# Interface edits in a nanobody designed against an alphaproteobacterial oxidoreductase

The target is an oxidoreductase from Alphaproteobacteria.

Target sequence: MVDHLRQADDAVLINVTSGLAFVPMPKAATYSATKAAIHSYTVSLRKLLADQVEVIELAPPGVQTELTPGQSHREGYMPLYDFITESMAQFAQDPTPEEVLVENVKPLRHAEKDGSFDQKLEMIASR

Starting nanobody, numbered sequentially along the chain: QVQLQESGGGLVQAGGSLRLSCAASGNISSYFFEGWYRQAPGKEREFVASIILNYPPVYADSVKGRFTISRDNAKNTVYLQMNSLKPEDTAVYYCAVVPIDGYNPYHLYLYWGQGTQVTVSS

The predicted pose of the binder on its target:
């Protein structure tokens, strides 16, 4: 996979993480841990492939989809259409941001930097 | 492997029409996103139009009402019909697609076409 991408000038690898990579959900601990691992892996890949393949992290918030039962109508989840629209608009930027973040995910993505990690963790843990 | 081939660009007078085509190779039957972007000399690339899953198409304000995006599933091709063209529409037009890869929750691929030049003379 990676070697194939290194030979293609017209492909971008998008690694899909989550806001939960940055502030975990205790009731979804394995999912959160998996997304944190993908974030760490993406950071390494970007360094290793810097001159060959563009590597972008896409970190969704909760997104309403029909691909997961019950997710298309969850309150507080962002509609899939809105998520794709806001995310793909950022690919117009040159260069594309290394992390493509919709506004709804930024509170989680930046929680540690902003000093709100414990607050966000408590909020997510009550769910 | 996915390769995209744009065609249909060219020189046209203001007020004219062009239809761009983006044909995808490979075993792709469905997409999260299919879209067109454009970049004029000295400007940032900008979004033009997209089809997202089965939702109604989205258009940039600057082209709404003049451009129409559509898909031919049998030919695995997305089209951009451009009517009432203006000199400001002069740009290289790129198609981009994000295929659905089954139940792979970990990564997606964005594929860019090589671009097709559209030149609208006044």

All structures and outcomes here are computed rather than measured, so every effect on binding is a prediction.

## 1. Variant V98P

In our computational screen, V98P is predicted to weaken binding severely. In the starting design, which is the first template, binder Val98 in CDR3 only grazes target Met88. The proline variant has no reliable pose. With so little contact to lose, the likely cause is that proline removes a backbone NH and constrains the base of the loop. The edit is dropped.

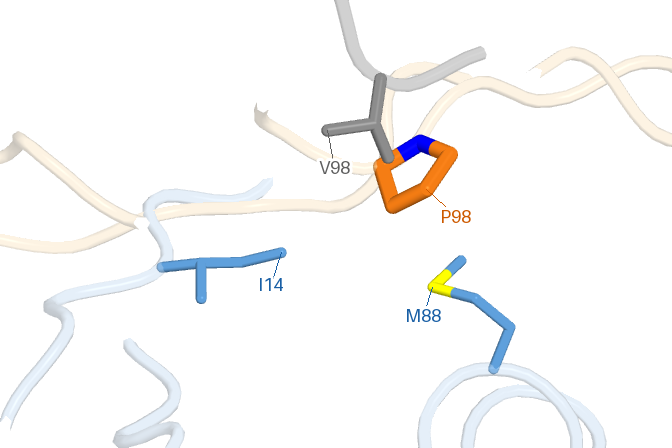
V98P is overlaid on the template's pose, with the old side chain gray, the new one orange, and target Ile14 and Met88 blue. In every panel, a dashed line is a polar contact in that particular model; the discussion ignores those that don't recur across predictions.

## 2. Variant F32L

According to the models, F32L appears to be neutral. Binder Phe32 in CDR1 rests against target Leu67, whereas leucine meets target Ile84, and binder Phe33 loses its own contact with Ile84. The hydrophobic contacts seem to be rearranged with little net effect, and the template is unchanged.

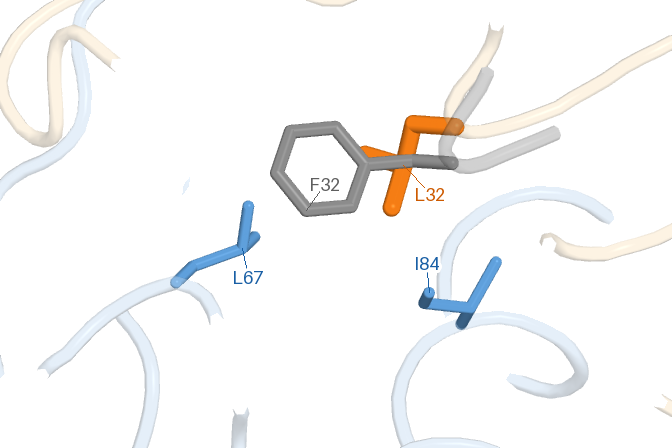
F32L is shown with target Leu67 and Ile84.

## 3. Variant Y106N with H107Q

Once Y106N and H107Q are in the sequence, predicted affinity is higher. Both lie in a stretch of CDR3 that pairs, backbone to backbone, with a target strand. Binder Asn106 keeps the tyrosine's backbone hydrogen bond to target Val16 and its packing against Ile38, but trades contact with target Thr34 for a hydrogen bond to Lys35. Binder Gln107 lies against target Leu13, as histidine does, and adds a hydrogen bond to target Asn15.

The two amides plausibly suit these polar neighbors, although their contributions cannot be separated. This variant becomes the template.

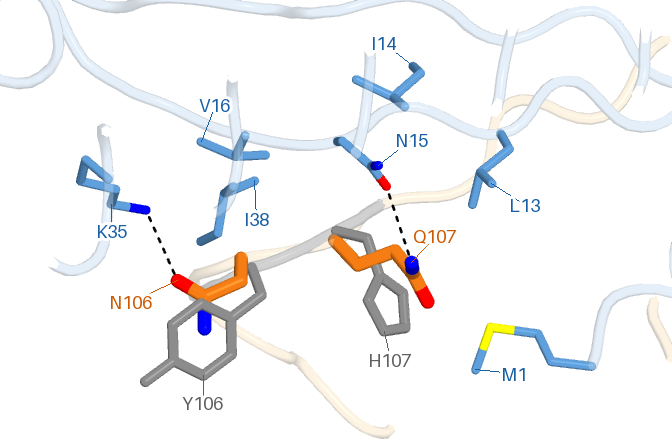
Y106N and H107Q are shown with target residues including Leu13, Asn15, Val16, Lys35 and Ile38.

## 4. Variant V58N with N106D

The computed outcome of V58N and N106D for engagement of the target is an improvement. Binder Asp106 retains the contacts with target Val16 and Ile38, and its negative charge turns the hydrogen bond to target Lys35 into a salt bridge. In CDR2, binder Asn58 gives up most of the valine's contact with target Tyr81. Binder Leu110 also regains the packing against target Met88 seen in the starting design.

Charge pairing is an attractive explanation, but neither edit is tested alone. Both enter the template.

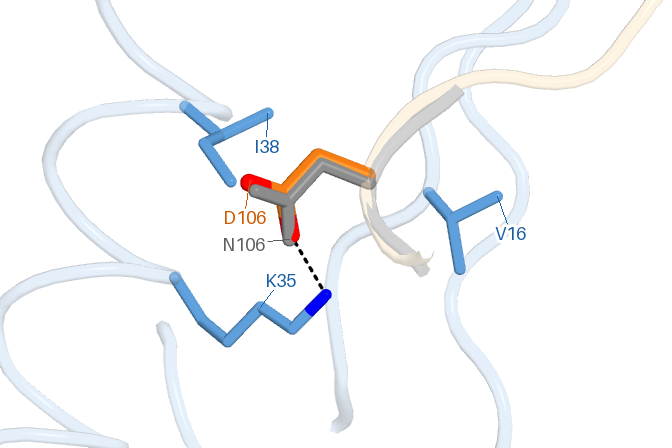
N106D is shown with target Val16, Lys35 and Ile38.

## 5. Variant F33Y with L110H

In terms of predicted binding, F33Y with L110H is a large step backward from the template. Binder Phe33 in CDR1 normally covers target Ile84 and Met88. Binder Leu110 in CDR3 pairs with the backbone of target Val12 and nestles among Val12, Met88 and Phe91. The variant cannot be placed with confidence. Each edit brings a polar group to a nonpolar surface, so either could be responsible, and neither is kept.

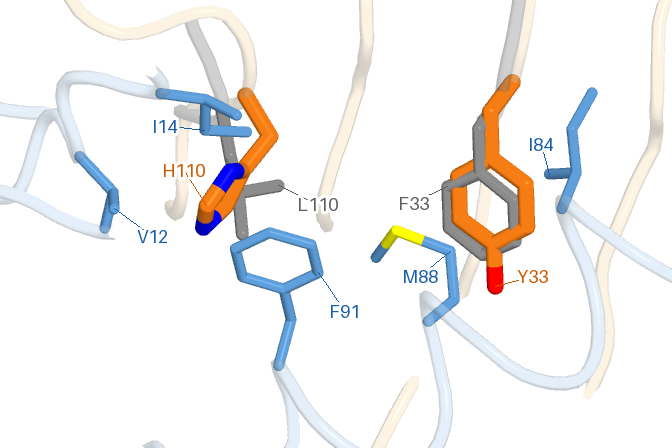
L110H and F33Y are overlaid on the template's pose near target Val12, Ile14, Ile84, Met88 and Phe91.

## 6. Variant F32L on the current template

Once F32L is introduced, the modeled interaction with the target strengthens. In this template, binder Phe32 merely brushes target Ile84, while leucine packs against it. Binder Phe33 again loses Ile84, and binder framework residue Arg45 gains contact with target Ala92.

Unlike in variant 2, there is no packing with target Leu67 to surrender, which may explain why the same edit now helps. Leu32 joins the template.

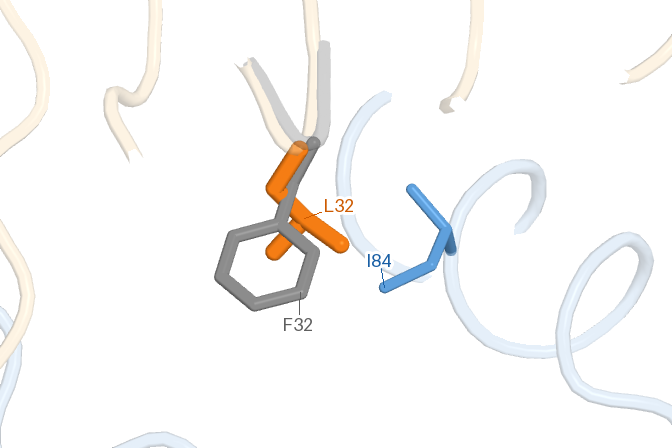
F32L is shown beside target Ile84.

## 7. Variant L110Q

Our screen predicts that L110Q greatly weakens binding. Binder Gln110 keeps the backbone bond to target Val12 and still touches Phe91, but loses the leucine's packing against Val12 and Met88. Binder Arg45 also loses its hydrogen bond to the target Phe91 backbone and its contact with Ala92. This single edit suggests that strand pairing is not enough without a nonpolar side chain in the pocket. The template keeps Leu110.

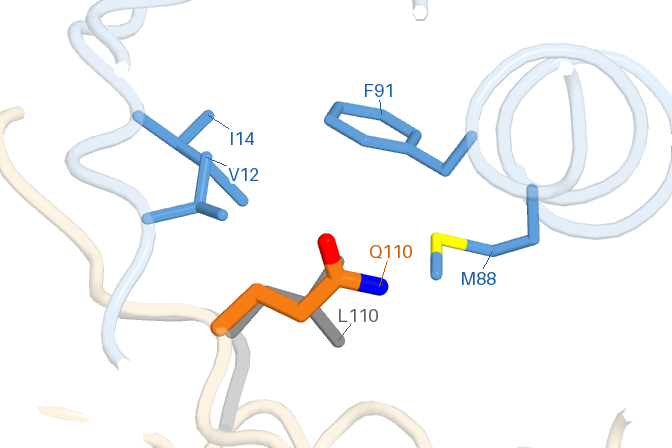
L110Q is shown with target Val12, Ile14, Met88 and Phe91.

## 8. Variant P56F with L110A

In the models, P56F with L110A appears to compromise binding badly. Binder Pro56 in CDR2 scarcely reaches target Tyr81, whereas phenylalanine packs against both Tyr81 and Leu67. Binder Tyr37 and Leu53 gain contacts too, although binder Tyr55 loses target Tyr81.

Binder Ala110 retains only the backbone bond to target Val12. Its methyl group is probably too small for the pocket, and the added contacts elsewhere do not compensate. Both edits are discarded.

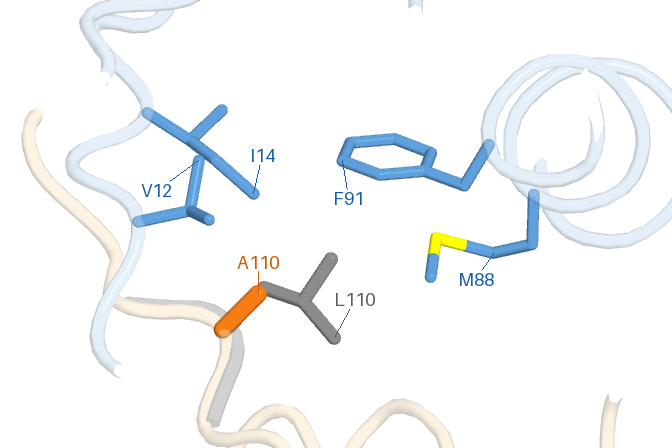
L110A is shown with target Val12, Ile14, Met88 and Phe91.

## 9. Variant L53V with Y111E

With L53V and Y111E in the sequence, affinity is expected to be lower. Binder position 53 in CDR2 skims target Leu80 with either side chain, and binder position 111 in CDR3 stays against target Ala11.

Elsewhere, binder Phe33 and Tyr37 gain packing and Asn58 gains a hydrogen bond to target Tyr81. However, binder Tyr37 and Arg45 lose their hydrogen bonds to the backbones of target Met88 and Phe91, and Arg45 leaves target Ala92. These losses may matter, as may placing a glutamate near target Asp10. The template stands.

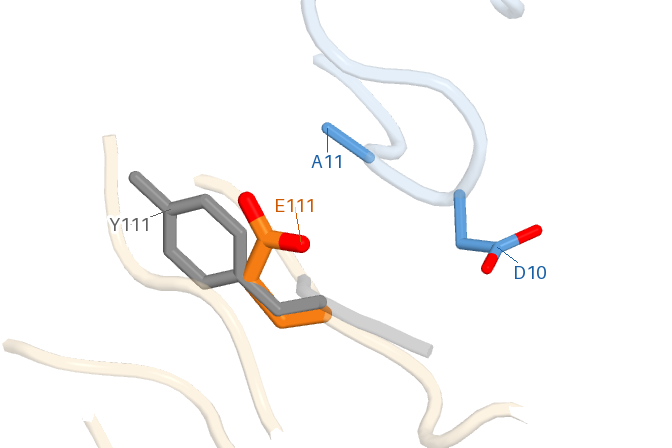
Y111E is shown with target Asp10 and Ala11.

## 10. Variant P99E

The predicted outcome of P99E for target engagement is essentially no change. Neither proline nor glutamate at this CDR3 position makes a lasting contact with the target. Binder Gln107 and Leu108 gain contacts with target Ile14, as does binder Trp112 with target Ala92, perhaps offsetting losses at binder Tyr37 and Arg45. The edit is not carried forward.

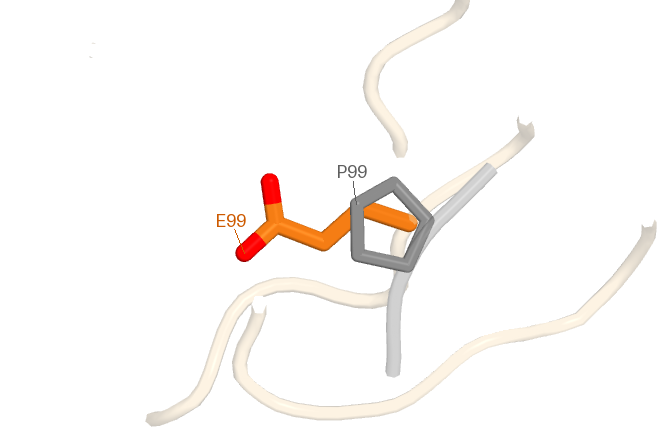
P99E is shown with no target residue near enough to draw.

## 11. Variant L110Y

For modeled binding, L110Y is a major setback relative to the template. Binder Leu110 fits among target Val12, Met88 and Phe91, but the tyrosine variant yields no dependable pose. A rigid, hydroxyl-bearing ring is probably too bulky for this space between strand and helix. Leucine stays.

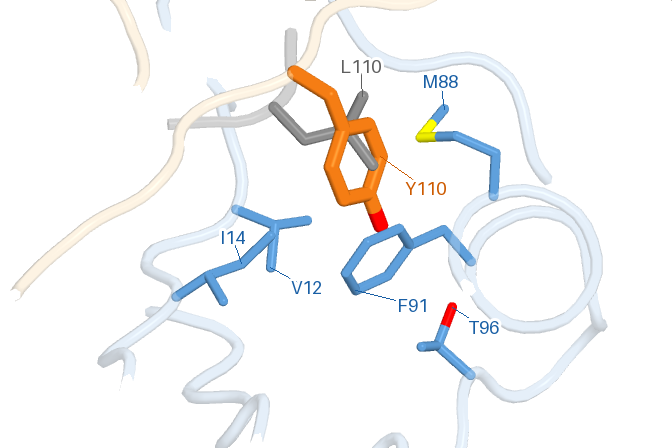
L110Y is shown with target Val12, Ile14, Met88, Phe91 and Thr96.

## 12. Variant Y109W with L110I

Once Y109W and L110I are introduced, the predicted interaction weakens. Binder Tyr109 in CDR3 contacts target Leu13, and tryptophan extends this to target Ala11, Val12 and Val53. Binder Ile110 keeps the backbone bond and the contacts with target Met88 and Phe91, but shifts its packing from Val12 to Ile14.

The contacts do not readily explain the loss. Isoleucine's branching or tryptophan's bulk may fit less well, and neither edit is retained.

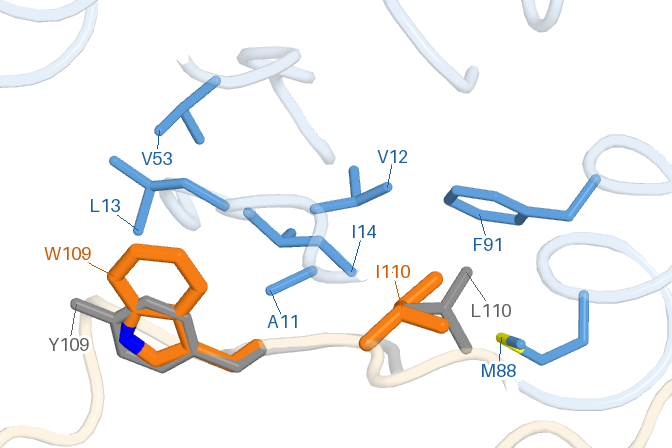
L110I and Y109W are shown with target Ala11 through Ile14, Val53, Met88 and Phe91.

## 13. Variant P105E with L110E

In the screen, P105E with L110E is predicted to weaken binding sharply. Binder Pro105 in CDR3 has only glancing contact with target Val16, while binder Leu110 fills the hydrophobic pocket. No trustworthy pose emerges for the variant. The cost of burying a charge at position 110 is a likely cause, though losing the proline's rigidity could contribute. The template is unchanged.

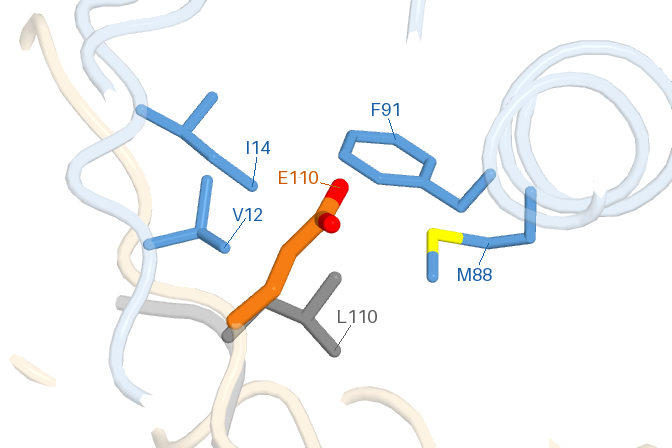
L110E is overlaid on the template's pose near target Val12, Ile14, Met88 and Phe91.

## 14. Variant Y55H with L110K

By the calculations, Y55H with L110K appears to compromise binding heavily. Binder His55 in CDR2 preserves the tyrosine's contact with target Tyr81. Binder Lys110 holds the backbone bond and touches target Phe91, but no longer packs against Val12 or Met88. The resemblance to L110Q points to the lysine as the likelier cause. Both edits are dropped.

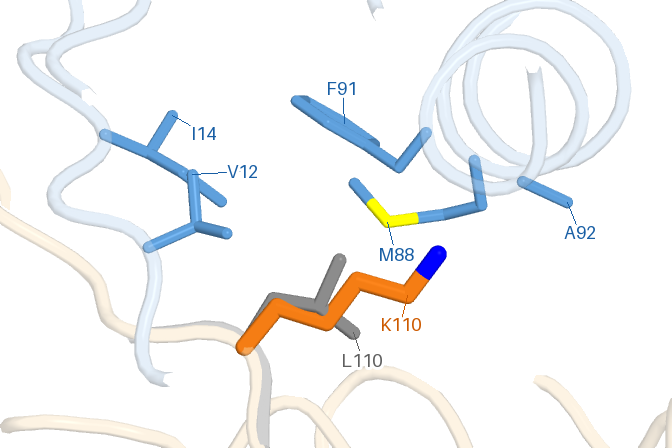
L110K is shown with target Val12, Ile14, Met88, Phe91 and Ala92.

## 15. Variant F33Q

Once F33Q is in the sequence, computed affinity is much lower. Binder Phe33 lies against target Met88, and glutamine reaches both Met88 and Ile84. However, binder Tyr37 loses its hydrogen bond to the Met88 backbone, and binder Arg45 loses contact with target Ala92. A flexible amide is probably a poor substitute for an aromatic ring on this nonpolar helix face. The template keeps Phe33.

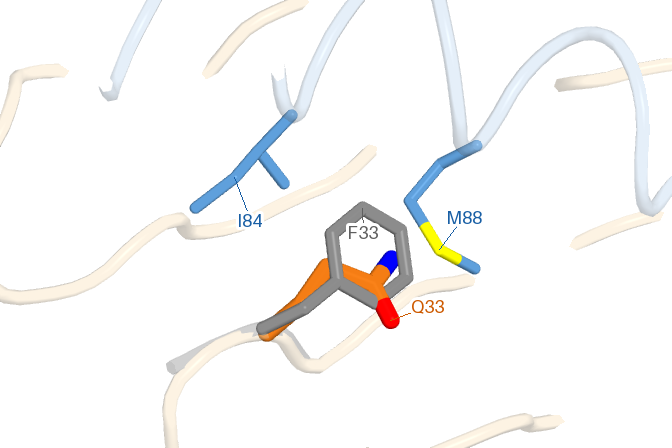
F33Q is shown with target Ile84 and Met88.

## 16. Variant L32Y with L108R

The predicted outcome of L32Y and L108R for engagement of the target is a large loss. In the template, binder Leu32 contacts target Ile84, while binder Leu108 in CDR3 pairs with the backbone of target Ile14 and leans on Val16. The variant's pose is uncertain. Arginine's charge may be unwelcome beside these nonpolar residues, or tyrosine may crowd the helix. Neither edit is adopted.

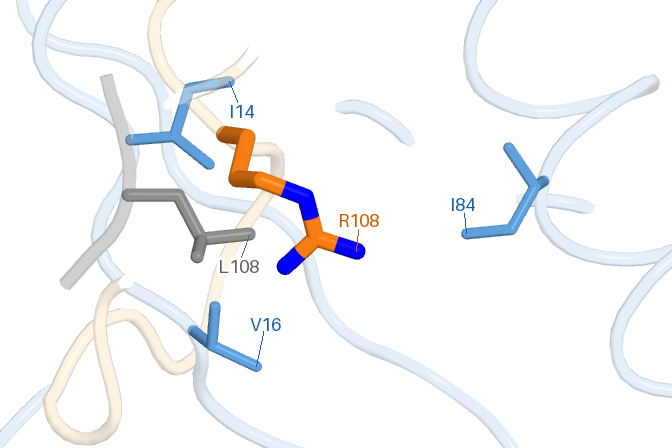
L108R is overlaid on the template's pose near target Ile14, Val16 and Ile84.

## The final design and what the target favors

The best design is variant 6, which carries F32L, V58N, Y106D and H107Q and is predicted to bind far better than the starting nanobody.

Final sequence: QVQLQESGGGLVQAGGSLRLSCAASGNISSYLFEGWYRQAPGKEREFVASIILNYPPNYADSVKGRFTISRDNAKNTVYLQMNSLKPEDTAVYYCAVVPIDGYNPDQLYLYWGQGTQVTVSS

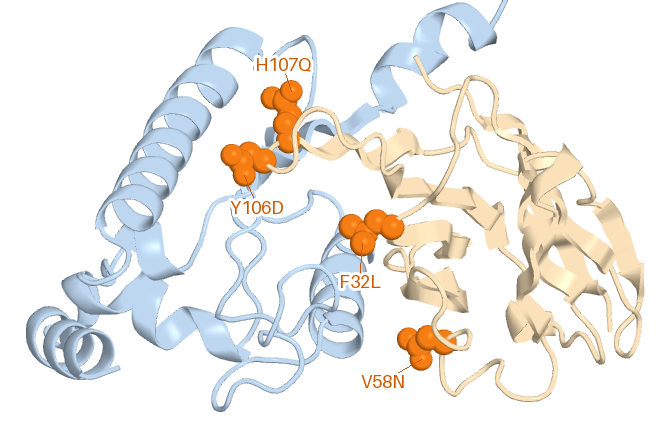
The final complex is shown with the target pale blue, the binder pale orange, and side chains that differ from the start as orange spheres.

The predictions favor a CDR3 that runs alongside the target's strand, with binder positions 106, 108, 110 and 112 bonding to the backbones of target Val16, Ile14, Val12 and Asp10. Leucine is preferred at binder position 110, among target Val12, Met88 and Phe91. Every variant replacing it fares worse, although only glutamine and tyrosine are tested alone. At the other end of this stretch, the favored design pairs binder Asp106 with target Lys35 and binder Gln107 with target Asn15.

On the target helix, the models favor binder Leu32 against Ile84 and binder Phe33 against Met88. Binder Ile52 and Tyr55 cover target Tyr81, while framework Tyr37 and Arg45 donate hydrogen bonds to the target backbone.

The predictions argue against proline at binder position 98, glutamine at 33, and polar or bulky residues at 110. Paired edits also cast doubt on alanine at 110 and on charges at 108, 110 and 111. Overall, they favor preserving the strand pairing, matching hydrophobic side chains to the available space, and placing polar groups where the target offers a partner.